Nanobody design against a DUF4326 domain-containing protein

A tryptophan sat on a helix at the chosen site of this Actinomycetes DUF4326 domain-containing protein, among a loop phenylalanine, two arginines and several glutamates. All structures and binding effects described here came from computational prediction, and none was measured in a laboratory.

Target sequence: MATPRRVRLRRTKGWRKPDDAIVVTRPGPWGNSFDVRELGREPAIEAHRRWLLEERPDLVERARTELAGRDLCCWCPEDVPCHADTLLALANP

Starting nanobody, numbered sequentially along the chain: QVQLVETGGGLVQPGGSLRLSCTASGFGLSNYLSTWYRQAPGKQRELVAVIYRRDNGTNYTDSVRGRFTISRDNTKNMVYLQMNSLKPEDTAVYYCNVPSLDSWGQGTQVTVSS

In the starting design, which served as the first lead, binder L33, L47 and P99 surrounded target F34. CDR2 lay against target A47, R50 and E54, while CDR3 reached the tryptophan, W51, and nearby E55.

The first mutant combined R53S, R54I and D102E. In CDR2, R53 had hydrogen-bonded to the backbone of target E54, and R54 had rested against E54 while its backbone bonded to target R50. D102 in CDR3 had no consistent contact. With these changes, the complex was predicted to be much less stable. No reliable pose emerged, and the damage could not be assigned to any one change.

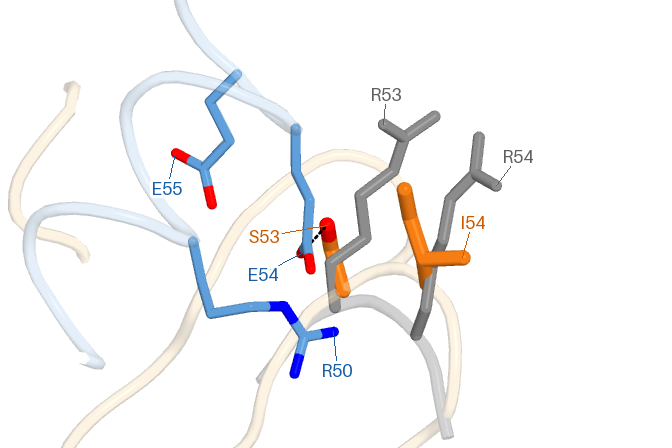
R53S and R54I near target R50, E54 and E55, with old side chains gray, new ones orange and target residues blue. The close-ups each come from a single predicted structure, whose polar contacts are dashed; the text follows the consensus of the predictions, so the two can differ.

P99N replaced the CDR3 proline that lay against target F34. This mutant lost a great deal of predicted affinity. It could not be placed with confidence, perhaps because a polar amide was a poor partner for the phenyl ring.

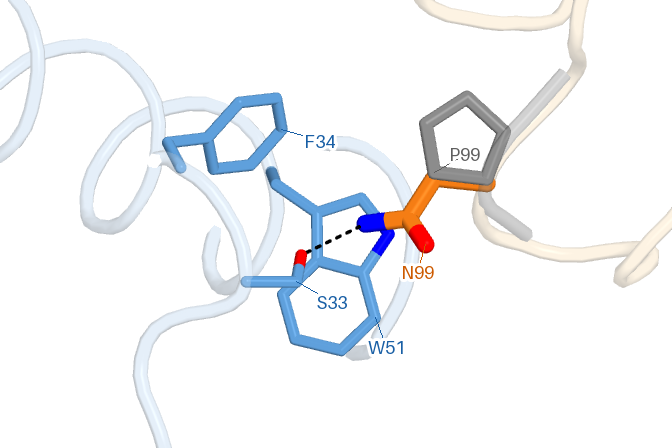
P99N with target S33, F34 and W51.

T35L changed a CDR1 threonine that only grazed target F34. The prediction was a severe impairment, with no dependable pose. So slight a contact did not explain the loss, although leucine may have crowded its neighbors.

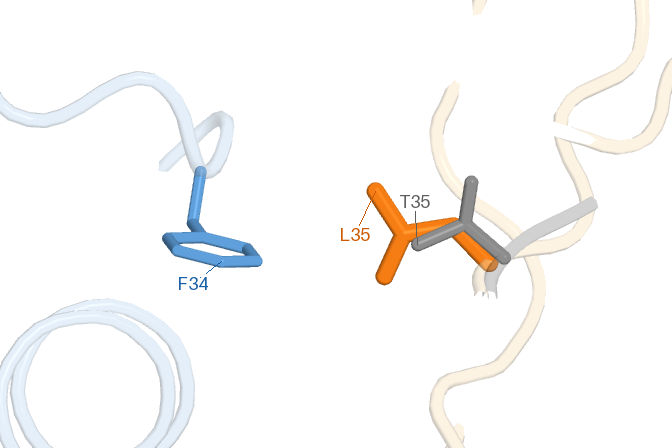
T35L with target F34.

N31K put a lysine in CDR1, where asparagine had brushed target E55. The computed verdict was neutral for binding, and the change was not kept. Lysine also only brushed E55, forming no salt bridge, and binder L47 lost its packing against target E38. The position was probably too peripheral for the charge to help.

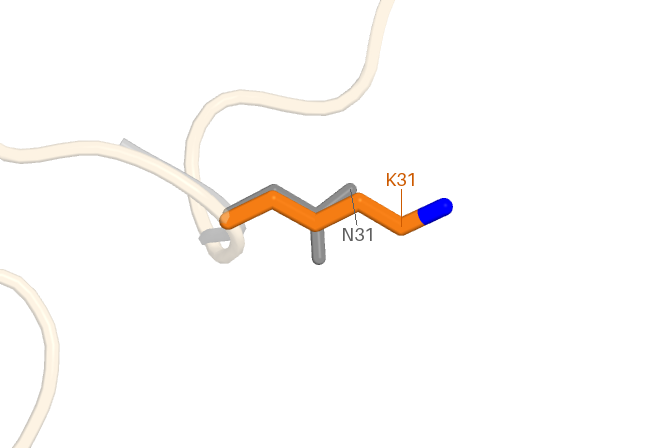
N31K, with no target residue near enough to be drawn.

S100V changed the CDR3 serine that hydrogen-bonded to target W51 and E55. With valine there, the modelled complex was far less stable. No trustworthy pose remained, probably because valine lacked the hydroxyl for those bonds.

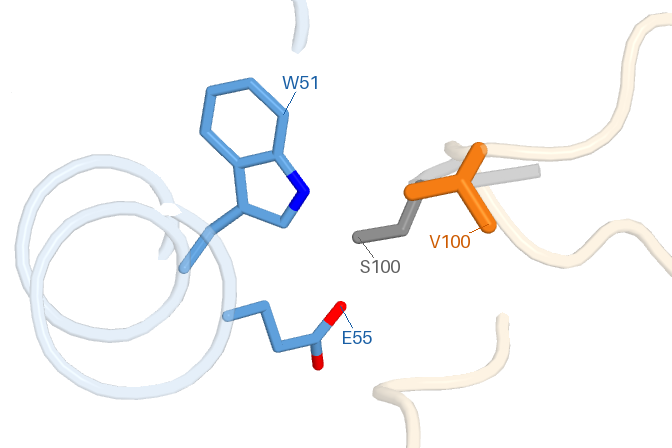
S100V laid onto the earlier design's pose, with target W51 and E55.

P99L exchanged the proline against target F34 for leucine. The mutant gained predicted affinity and became the current lead. Leucine retained F34 and also reached target S33 and W51, suggesting that a longer nonpolar side chain filled the space by the two rings more completely.

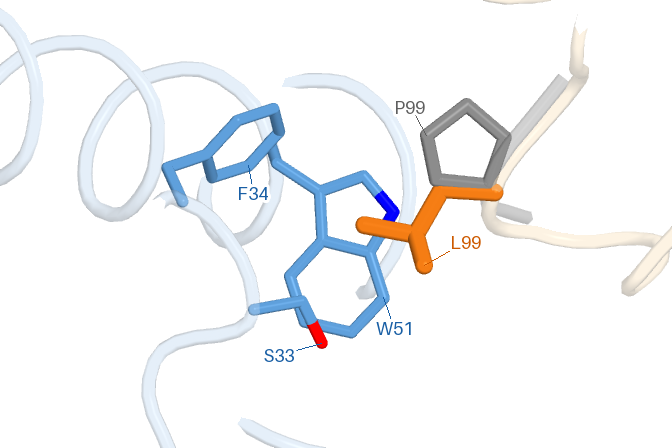
P99L with target S33, F34 and W51.

L99Y put tyrosine in place of that leucine, which touched target S33, F34 and W51. A large impairment was predicted, and the binder found no convincing placement. The rigid ring and its hydroxyl probably did not fit the space that leucine occupied.

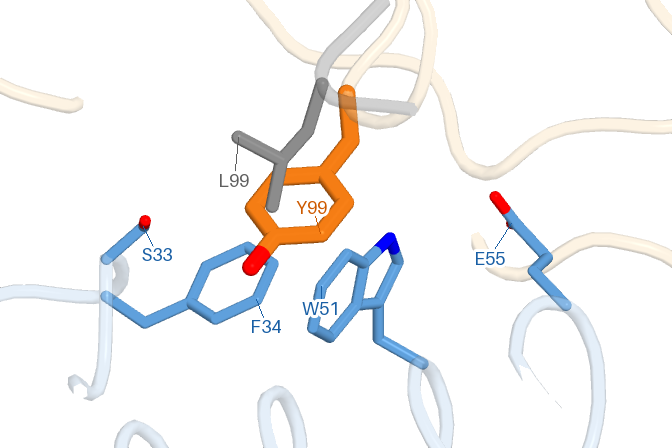
L99Y laid onto the earlier design's pose, with target S33, F34, W51 and E55.

D55Y replaced the CDR2 aspartate that formed a salt bridge with target R50. It was computed to be strongly destabilizing for binding. No reliable pose was available, but loss of the charge pair was a likely cause, possibly compounded by the added bulk.

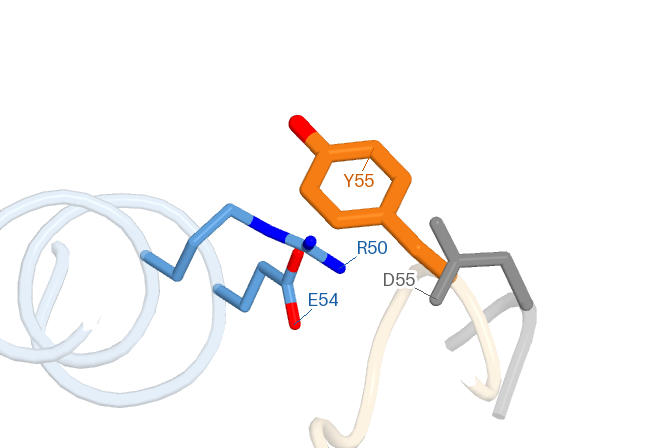
D55Y laid onto the earlier design's pose, with target R50 and E54.

Y52E changed the CDR2 tyrosine that rested on target A47 and R50. With glutamate, the complex was expected to be much less stable, and its arrangement was uncertain. Although glutamate could in principle pair with R50, it removed the ring's packing surface and brought negative charge near target E46 and E54, either of which may have hurt.

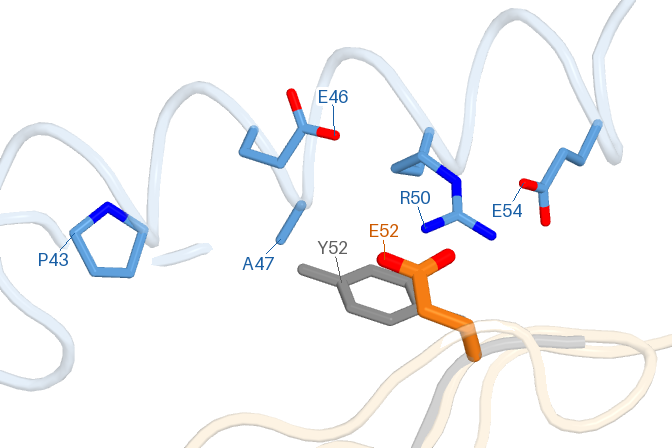
Y52E laid onto the earlier design's pose, with target P43, E46, A47, R50 and E54.

Y52F removed only the hydroxyl from the same ring over target A47 and R50. Predicted affinity rose, and this mutant, which also carried P99L, became the current lead. Phenylalanine touched the same two residues. The ring therefore seemed sufficient for packing, but the contacts did not explain the gain.

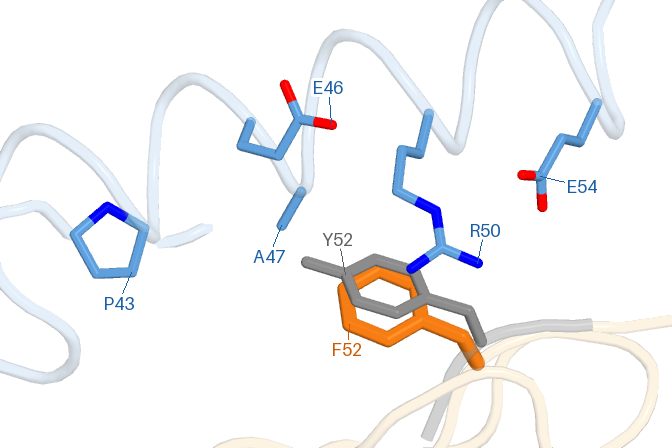
Y52F with target P43, E46, A47, R50 and E54.

V50L lengthened a CDR2 valine that, in the current lead, only skimmed target L39. An improvement was predicted, and the change was carried forward. Leucine settled against target F34, while binder T61 lost its hydrogen bond to the backbone of target E38. Better burial of the phenyl ring apparently outweighed that loss.

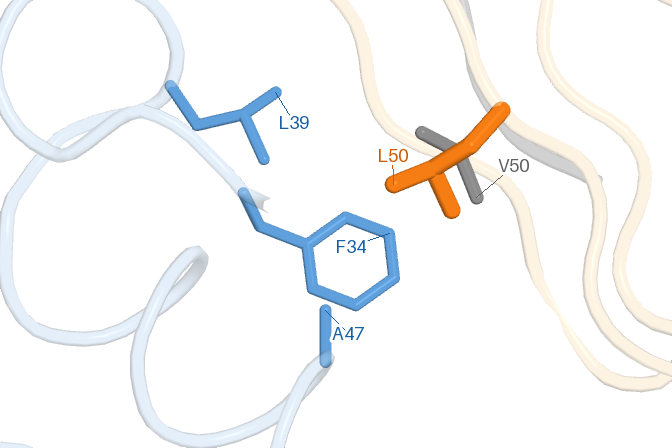
V50L with target F34, L39 and A47.

S34V, R54S and S100T came together. Binder S34 in CDR1 and, by this stage, R54 had no persistent target contact, while S100 bonded to target W51 and E55. The computed verdict was stabilizing, and all three entered the current lead. V34 still made no steady contact, S54 hydrogen-bonded to target R50 and E54, and T100 preserved both of serine's bonds. Elsewhere, binder R53 gained packing against target E55, and binder D55 recovered its salt bridge to R50, which had lapsed, while binder N56 lost a backbone bond to R50. The reorganized polar contacts may have helped, but no change was tested alone.

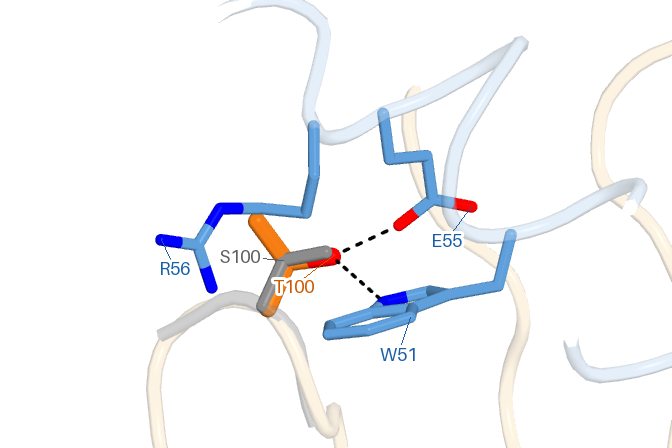
S100T with target W51, E55 and R56.

L33N replaced the CDR1 leucine that touched target F34 and bonded through its backbone to target E55. With asparagine, the predicted complex was far less stable. N33 kept the backbone bond and added a hydrogen bond and packing with E55, but left F34. Binder T100 also gained packing against E55, while binder R53 lost its packing against E54 and E55. The extra polar contact apparently could not repay the loss of nonpolar cover on F34.

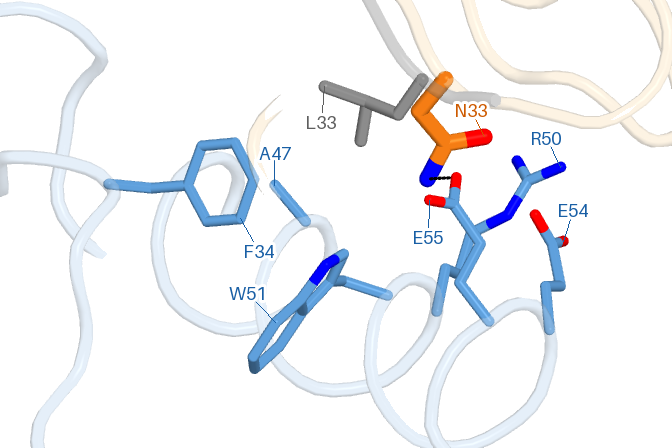
L33N with target F34, A47, R50, W51, E54 and E55.

Another mutant combined R53S, L99K and T100D. R53 had bonded to the backbone of target E54 and leaned on E54 and E55, L99 had touched target S33, F34 and W51, and T100 had bonded to W51 and E55. Modelled affinity fell sharply. S53 scarcely reached E54, K99 bonded to S33 and still lay against both rings, and D100 traded both hydrogen bonds for a salt bridge with target R56. The lost bonds and a charge beside the aromatic rings were plausible causes, though they could not be separated.

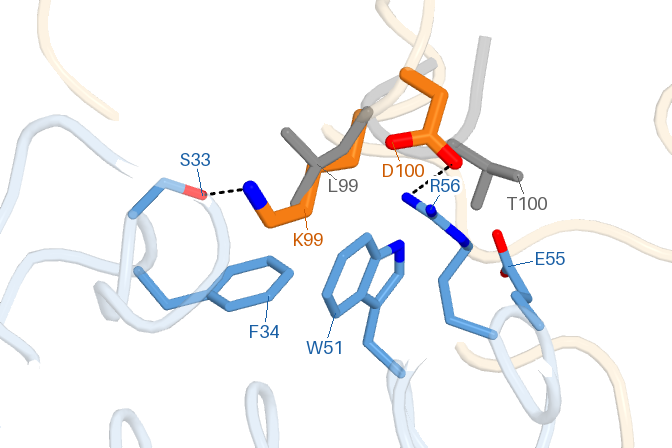
L99K and T100D with target S33, F34, W51, E55 and R56.

F52Y restored the hydroxyl to the ring resting on target A47 and R50. The prediction was a wash, and the current lead kept phenylalanine. Tyrosine held both contacts and added a hydrogen bond to the A47 backbone, while binder N59 gained contact with target P43. Given the earlier gain from Y52F, the hydroxyl's effect seemed to depend on the surrounding residues.

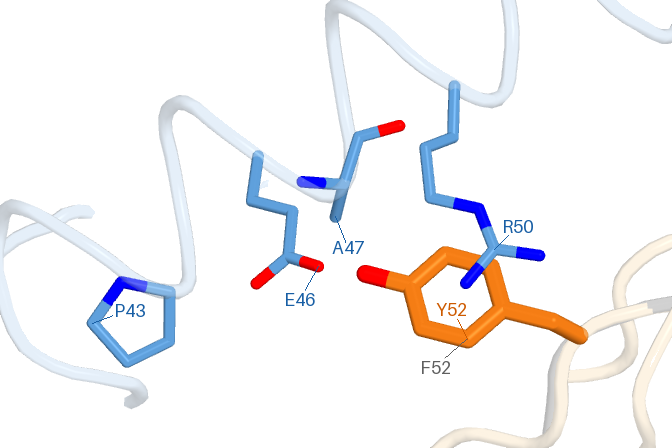
F52Y with target P43, E46, A47 and R50.

T100R replaced the threonine bonded to target W51 and E55. It was computed to be strongly destabilizing for binding. Arginine bonded to the E55 backbone and lay against target E55 and R56, but the W51 bond disappeared, as did the packing of binder R53 against E54 and E55. Those losses and repulsion from nearby R56 probably accounted for the result.

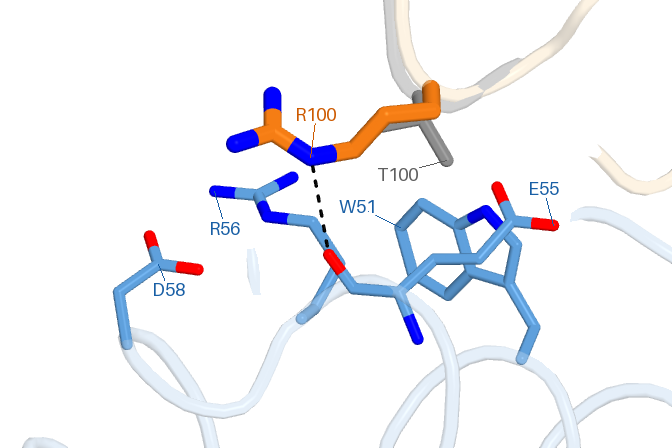
T100R with target W51, E55, R56 and D58.

The best design overall carried S34V, V50L, Y52F, R54S, P99L and S100T. It was predicted to bind far better than the starting nanobody, and its interface was modelled with confidence.

Final sequence: QVQLVETGGGLVQPGGSLRLSCTASGFGLSNYLVTWYRQAPGKQRELVALIFRSDNGTNYTDSVRGRFTISRDNTKNMVYLQMNSLKPEDTAVYYCNVLTLDSWGQGTQVTVSS

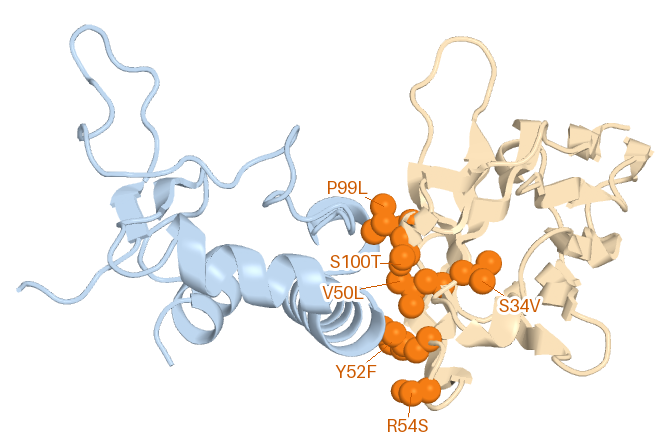
The whole final complex, with the target pale blue, the binder pale orange and the side chains that differ from the start as orange spheres.

The predictions favored nonpolar cover around target F34, supplied by binder leucines 33, 47, 50 and 99, with L99 also reaching W51. At binder position 100 they favored a small hydroxyl side chain, serine or threonine, bonded to target W51 and E55. In CDR2 they favored an aromatic ring at 52 over target A47 and R50, and an aspartate at 55 paired with R50. Binder R53 and S54 added hydrogen bonds along that helix, although those positions were only changed in combinations. The predictions argued against polar side chains at 33 or 99, a bulky ring at 99, leucine at 35, an acid at 52, and loss of the acid at 55 or the hydroxyl at 100. Mutants that gave up the F34 packing at 33 or the W51 bond at 100 fared much worse in prediction, even when they gained a new hydrogen bond or salt bridge.